# An antibody Fv against a putative peptidoglycan binding domain

The target is a putative peptidoglycan binding domain-containing protein from Eubacteriales.

Target sequence: MVCRRRILRIGNWGDDVAILQNTLASLDYYTGPIDGIFGPLTRQAVMRLQADNGLVPDGIVGPLTYNVIDQLVP

Starting Fv, numbered sequentially along each chain: VH: QVQLVQSGAEVKKPGASVKVSCKAFGYTFTDYFIHWVRQAPGQGLEWVGWIYLEIGETNYAQKFQGRVTMTRDTSISTAYMELSRLRSDDTAVYYCARAETGLTSPDIWGQGTMVTVSS VL: DIQMTQSPSSVSASVGDRVTIACRASESVDKQLNWYQQRPGKAPQLLIYAASKLQSGVPSRFSGSGSGTDFTLTINSLQPEDFATYYCQQQYDDEDTFGGGTKLEIK

Modelled complex:
Amino acid sequence: MVCRRRILRIGNWGDDVAILQNTLASLDYYTGPIDGIFGPLTRQAVMRLQADNGLVPDGIVGPLTYNVIDQLVP
Amino acid sequence: QVQLVQSGAEVKKPGASVKVSCKAFGYTFTDYFIHWVRQAPGQGLEWVGWIYLEIGETNYAQKFQGRVTMTRDTSISTAYMELSRLRSDDTAVYYCARAETGLTSPDIWGQGTMVTVSS
Amino acid sequence: DIQMTQSPSSVSASVGDRVTIACRASESVDKQLNWYQQRPGKAPQLLIYAASKLQSGVPSRFSGSGSGTDFTLTINSLQPEDFATYYCQQQYDDEDTFGGGTKLEIK
Repeated sequence: MVCRRRILRIGNWGDDVAILQNTLASLDYYTGPIDGIFGPLTRQAVMRLQADNGLVPDGIVGPLTYNVIDQLVP
Repeated sequence: QVQLVQSGAEVKKPGASVKVSCKAFGYTFTDYFIHWVRQAPGQGLEWVGWIYLEIGETNYAQKFQGRVTMTRDTSISTAYMELSRLRSDDTAVYYCARAETGLTSPDIWGQGTMVTVSS
Repeated sequence: DIQMTQSPSSVSASVGDRVTIACRASESVDKQLNWYQQRPGKAPQLLIYAASKLQSGVPSRFSGSGSGTDFTLTINSLQPEDFATYYCQQQYDDEDTFGGGTKLEIK
């Protein structure tokens, strides 16, 4: 059974959003609170990561964005 | 005091469209979502979608994709839901509800707007 | 495509009773589960968010529990104002799906 990570976008919240925020912070894209709330600052960070990696900067963390993040995690 | 006031009841024929308004009272920053939820007579709650007011981004339930449009006019603190190609099973009370960006759960609800679709 | 099933569809109880209402998701929603109260003729009101967190102003006789697919709303020491219909709602995916509701009738 393959566990899929849900698509994350503005309005989502939870532990997976907190993990995303921590990861974006470690990659120097996110400077906001690690509060598990996907707000405007989280969206902006995702858009910058997407643009830097040749993705459409739509602020939505789907399979393509997750794949980029997985490759960048130290 | 924040409250949401919706437009009045509507009676429509099949095939028509309806546009329901939801006006916020009190100063409202555009950091909010407006959810739309409907309830057919004697039935449960059904989520229609949300709009994020600051940028106008929307998310619609798949059932309504292609028939619903959510918009806002931030200058008058008003959100709108338009439902097209109406049919009799669209008869329901339509609620708007506000949620903070940091709270995904609607905490302030409008009074509801009855939309009746009959031939 | 997450389906929410509530049980029972209705329940009758007396003032002072303890009532438990169940909500089951067709796949895991983690803790992204809300509970609402709707009194007749009124808009819904949020009771519980994040499966177990009490909304501000909600009496402590209400509690929520669960994670994953199985969730419970409990009302301890039922009061006359608790006569209402109760809905669960998941917000895990892009569809904020409601359960079918549980009508609580007070004898």

All structures and binding effects described here are computed, not measured.

## Side chains facing the target's W13 and R9

The first round makes the replacement Q32Y in light-chain CDR-L1, which is expected to hurt binding. The original glutamine lies against the target's W13 and hydrogen bonds to its backbone. With tyrosine, no bound arrangement can be modelled reliably, so the new contacts are unknown. The long phenolic side chain may fit poorly where the amide reached the backbone. The starting design remains the current lead.

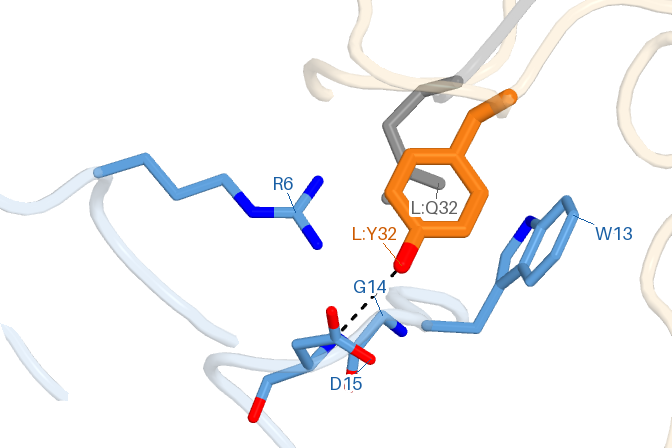
Light-chain Q32Y, with the old side chain in gray, the new one in orange and the target's R6, W13, G14 and D15 in blue. Each close-up shows one of several predicted models, with close polar atoms joined by dashes; some don't hold up in repeat predictions, and the text doesn't count them.

Heavy-chain E57F, in CDR-H2, is also expected to hurt. The glutamate forms salt bridges with the target's R9 and R43, while the phenylalanine variant gives no trustworthy structure to inspect. A neutral ring cannot balance the charge of these arginines, so the loss of ion pairing is the likely cause. The glutamate stays.

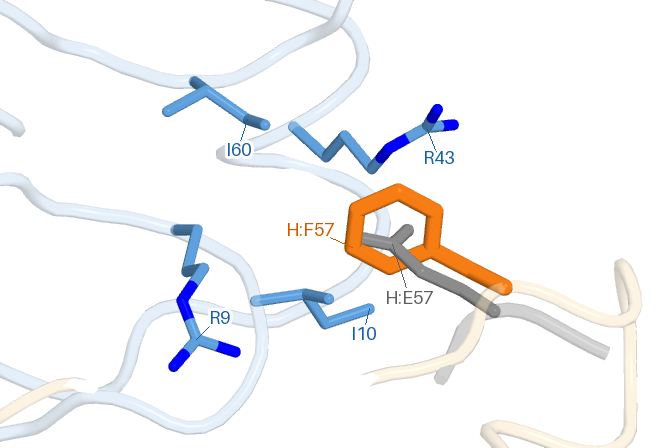
Heavy-chain E57F with the target's R9, I10, R43 and I60.

Further along that loop, heavy-chain N59W is expected to make little difference. The asparagine only grazes the target's R9, whereas the tryptophan rests on the target's I60. A new hydrophobic contact does not necessarily improve a design, and this one is not carried forward.

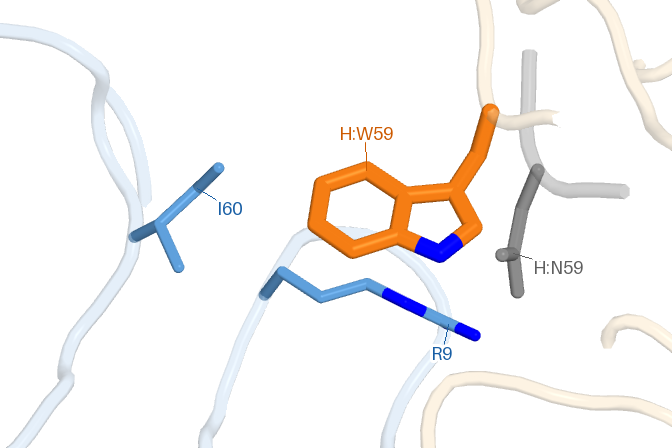
Heavy-chain N59W beside the target's R9 and I60.

The next round tries light-chain Q32H, and this is expected to help. Like glutamine, histidine lies against the target's W13 and hydrogen bonds to its backbone, but it also makes an additional hydrogen bond to that tryptophan. Given the tyrosine result, an aromatic ring alone seems insufficient. The advantage probably lies in a compact ring with well-placed polar atoms. This variant becomes the current lead.

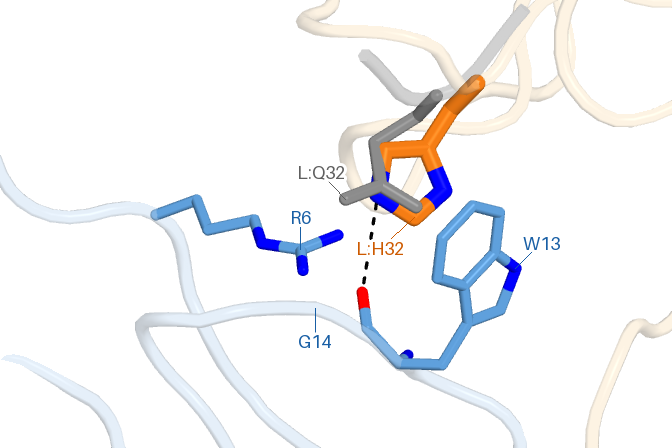
Light-chain Q32H with the target's R6, W13 and G14.

## The surface around the target's G39 and G11

Heavy-chain T101L, in CDR-H3, is expected to help greatly. The threonine has no persistent contact with the target, while the leucine settles against the target's G39. Because glycine has no side chain, it leaves the backbone open to close approach. The longer, nonpolar leucine plausibly covers a surface that threonine cannot reach. It joins light-chain H32 in the current lead.

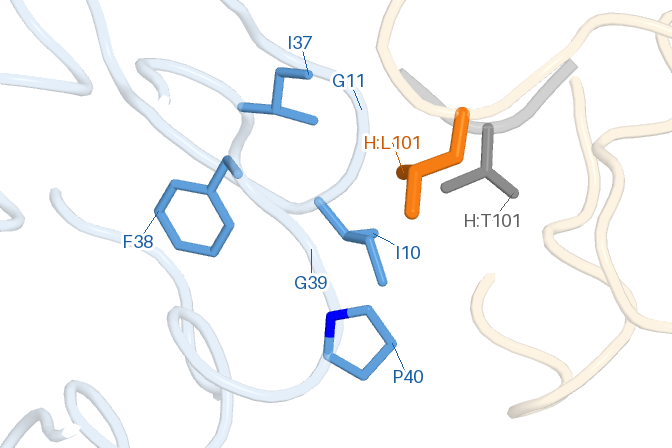
Heavy-chain T101L among the target's I10, G11, I37, F38, G39 and P40.

In CDR-H1, heavy-chain F33W is expected to hurt badly. Either ring sits on the target's I10 and G11, so the position keeps its partners. Elsewhere, however, heavy-chain W50 loses its contact with the target's I10. This suggests that the larger indole crowds a closely fitted group of aromatic side chains and disturbs a neighbour. The phenylalanine is retained.

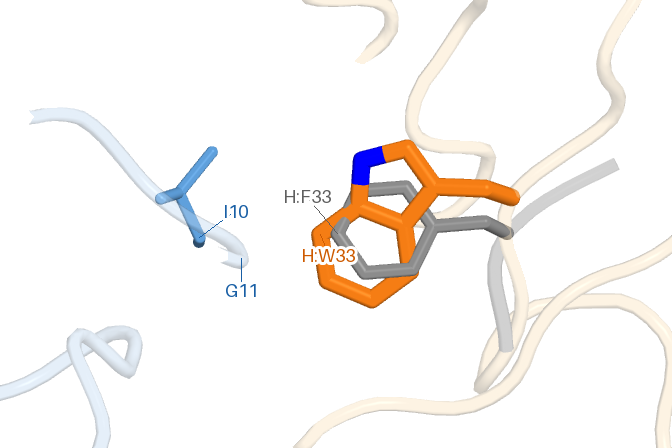
Heavy-chain F33W with the target's I10 and G11.

## CDR-H3 and CDR-L3

No appreciable change in binding is expected from heavy-chain L103N. The leucine, in CDR-H3, merely brushes the target's W13, and the asparagine makes no lasting contact at all. Since giving up that touch costs so little, leucine appears to contribute little here. The current lead is unchanged.

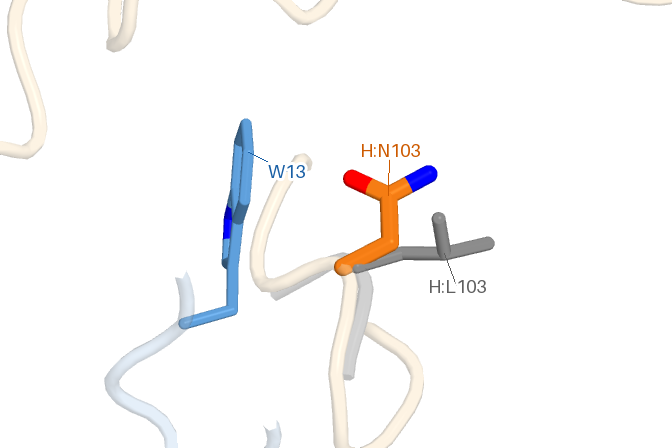
Heavy-chain L103N near the target's W13.

Light-chain Y92K, in CDR-L3, is expected to hurt. Both residues lie along the target's R6 and make a backbone hydrogen bond to it, so the contacts alone do not explain the difference. Lysine does bring a positive charge close to an arginine, and it replaces a flat ring with a flexible chain. Either could be unfavorable, and the tyrosine stays.

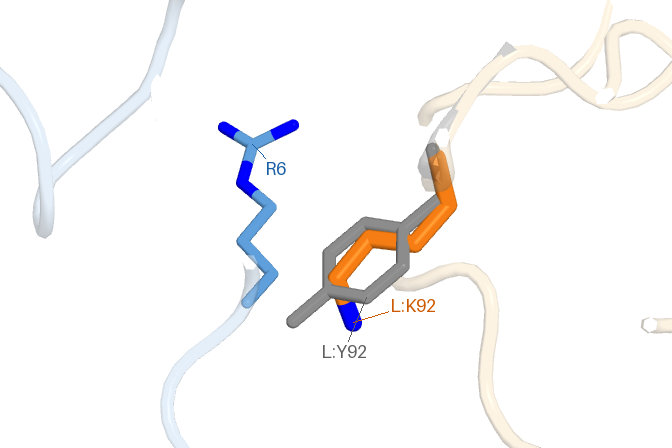
Light-chain Y92K beside the target's R6.

Back in CDR-H3, heavy-chain L103F is expected to help. Where leucine only skimmed the target's W13, phenylalanine presses against it and gains a backbone hydrogen bond to it. Heavy-chain Y52 also comes into contact with the target's P40. The phenyl ring has no polar group to supply that bond, so its role is probably to offer the indole a broad surface and seat the loop at bonding distance. The replacement enters the current lead.

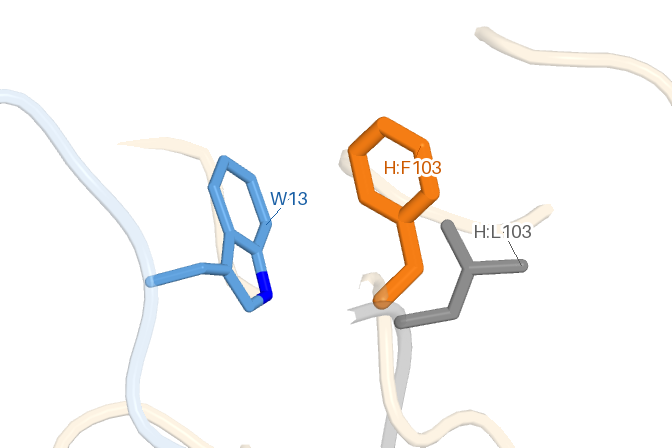
Heavy-chain L103F with the target's W13.

Shortening a nearby side chain with heavy-chain L101V is expected to hurt. In the current lead, the leucine covers the target's I37 and G39, whereas valine makes only glancing contact with the target's I37, F38 and G39. Heavy-chain Y52 also parts from the target's P40, and heavy-chain F103 loses its backbone hydrogen bond to the target's W13. Valine is nonpolar but shares the short, beta-branched shape of the original threonine, which suggests that this position needs reach as well as hydrophobicity. Leucine is kept.

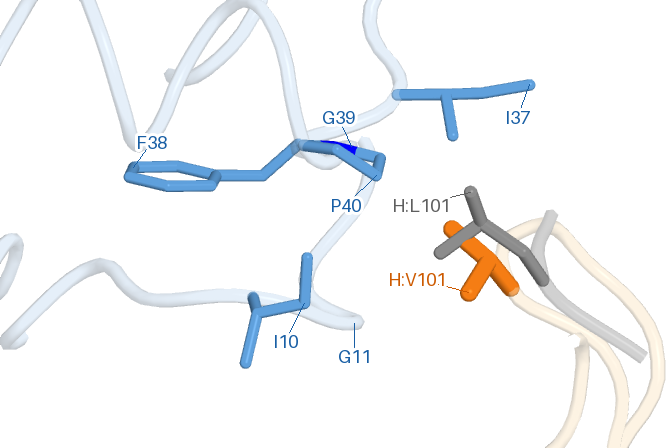
Heavy-chain L101V among the target's I10, G11, I37, F38, G39 and P40.

With light-chain Y92W, predicted binding stays about level. Tryptophan preserves both the packing and the backbone hydrogen bond that tyrosine makes with the target's R6. Read alongside the lysine result, this suggests that an uncharged aromatic face suits the arginine and that the tyrosine hydroxyl is dispensable. The current lead keeps its tyrosine.

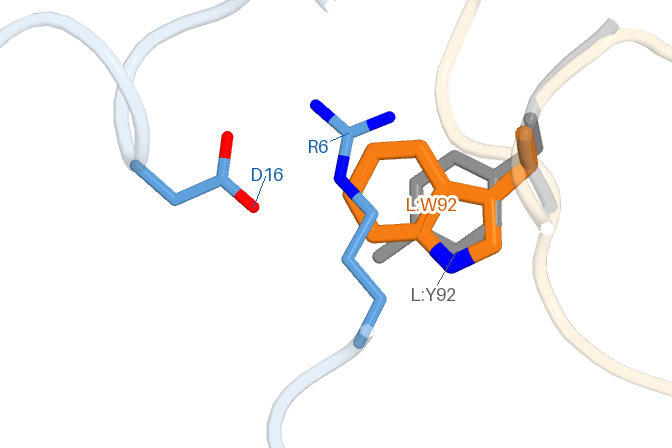
Light-chain Y92W with the target's R6 and D16.

## Along the target's loop from I7 to W13

Heavy-chain T58I, in CDR-H2, is expected neither to help nor to hurt. The backbone hydrogen bond to the target's R9 persists with either residue, as is reasonable for a bond that does not use the binder's side chain. Heavy-chain E57 picks up a contact with the target's I10, without evident benefit. The threonine remains.

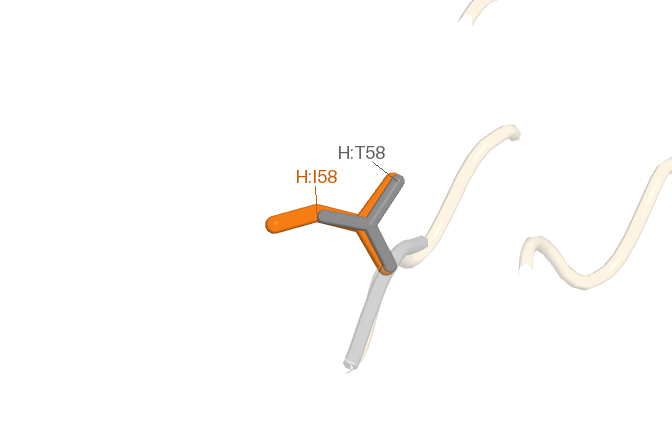
Heavy-chain T58I, with no target residue close enough to be drawn.

Adding a hydroxyl through heavy-chain F103Y is expected to be neutral. Tyrosine rests on the target's W13 as phenylalanine does and keeps the backbone hydrogen bond, while heavy-chain E57 again meets the target's I10. The shared ring seems to be what sets these residues apart from leucine and asparagine. Phenylalanine stays in the current lead.

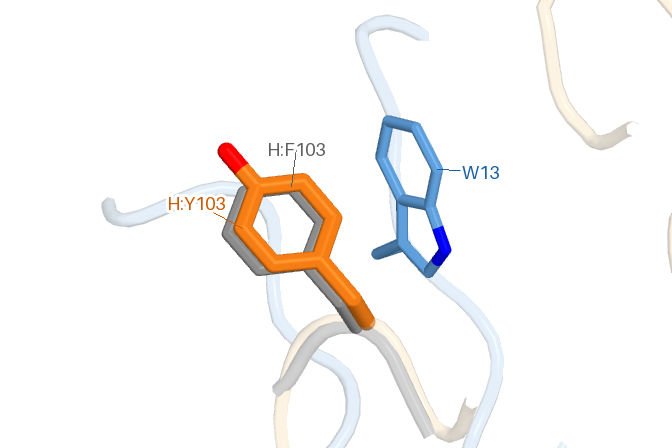
Heavy-chain F103Y beside the target's W13.

At the adjacent CDR-H3 position, heavy-chain T104N is expected to help. Threonine and asparagine both sit against the target's G11. The differences appear in CDR-H2, where heavy-chain I55 now reaches the target's P40 and heavy-chain E57 the target's I10. The latter contact also arose in neutral rounds, so it is unlikely to account for the gain alone. Asparagine may let the heavy chain settle more closely, although its own contacts do not show why. The replacement is carried forward.

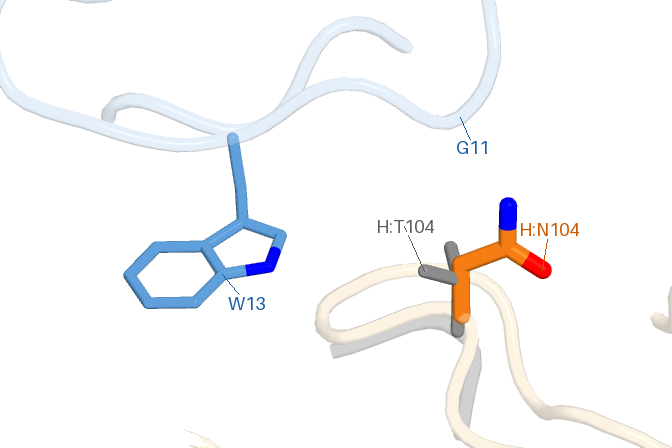
Heavy-chain T104N with the target's G11 and W13.

Light-chain D94R reverses a charge in CDR-L3 and is expected to leave binding much as it was. The aspartate is only marginally in touch with the target's I7 and R9, and the arginine just as lightly with that R9 alone. The position is probably too peripheral for its charge to matter much. The aspartate is left in place, and with it the contact between heavy-chain I55 and the target's P40, which the variant loses at no clear cost.

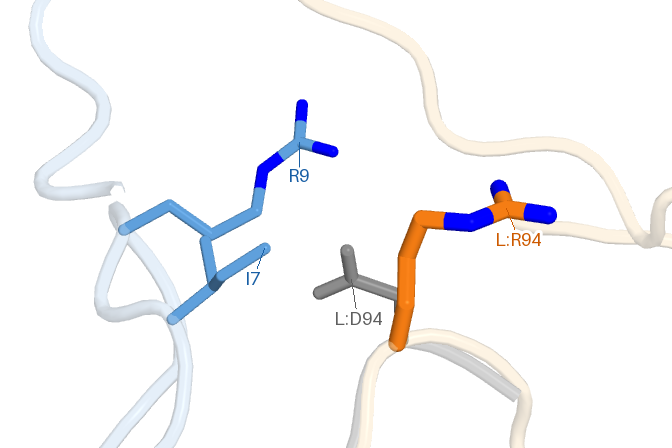
Light-chain D94R near the target's I7 and R9.

## The interface as a whole

The best design of the series combines light-chain Q32H with heavy-chain T101L, L103F and T104N. It is predicted to bind far better than the start, and its interface is modelled with confidence.

Final Fv: VH: QVQLVQSGAEVKKPGASVKVSCKAFGYTFTDYFIHWVRQAPGQGLEWVGWIYLEIGETNYAQKFQGRVTMTRDTSISTAYMELSRLRSDDTAVYYCARAELGFNSPDIWGQGTMVTVSS VL: DIQMTQSPSSVSASVGDRVTIACRASESVDKHLNWYQQRPGKAPQLLIYAASKLQSGVPSRFSGSGSGTDFTLTINSLQPEDFATYYCQQQYDDEDTFGGGTKLEIK

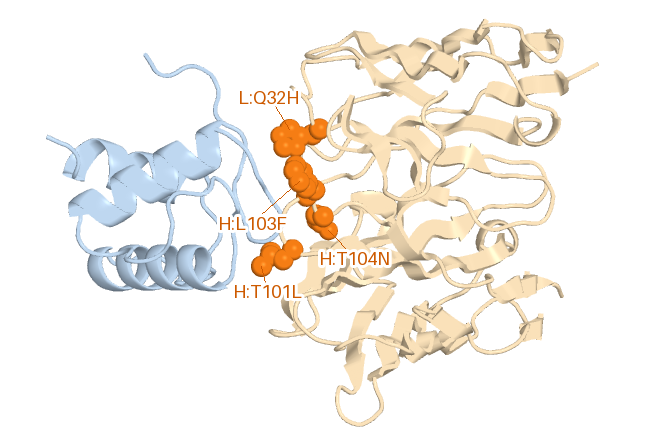
The whole final complex, with the target in pale blue, the binder in pale orange and the side chains that differ from the start as orange spheres.

Around the target's W13, the predictions favor an aromatic ring at heavy-chain 103, either phenylalanine or tyrosine, and a hydrogen-bonding histidine at light-chain 32, with light-chain A50 adding to the packing. Over the target's I37 and G39, they favor the reach of leucine at heavy-chain 101. The target's I10 and G11 are covered by heavy-chain F33, W50, Y52 and N104, with phenylalanine strongly preferred to tryptophan at heavy-chain 33 and asparagine preferred to threonine at heavy-chain 104.

For the target's arginines, the favored partners are an acid at heavy-chain 57, pairing with the target's R9 and R43, and tyrosine or tryptophan at light-chain 92, against the target's R6. The final model also shows light-chain E27 in a salt bridge with the target's R4 and heavy-chain N59 hydrogen bonded to the target's R9, though no round isolates the value of these bonds. Heavy-chain 58 and 59 and light-chain 94 each tolerate the replacement tried.

The predictions argue against tryptophan at heavy-chain 33, tyrosine at light-chain 32, a short branched residue at heavy-chain 101, a nonpolar ring in place of the acid at heavy-chain 57, and lysine at light-chain 92.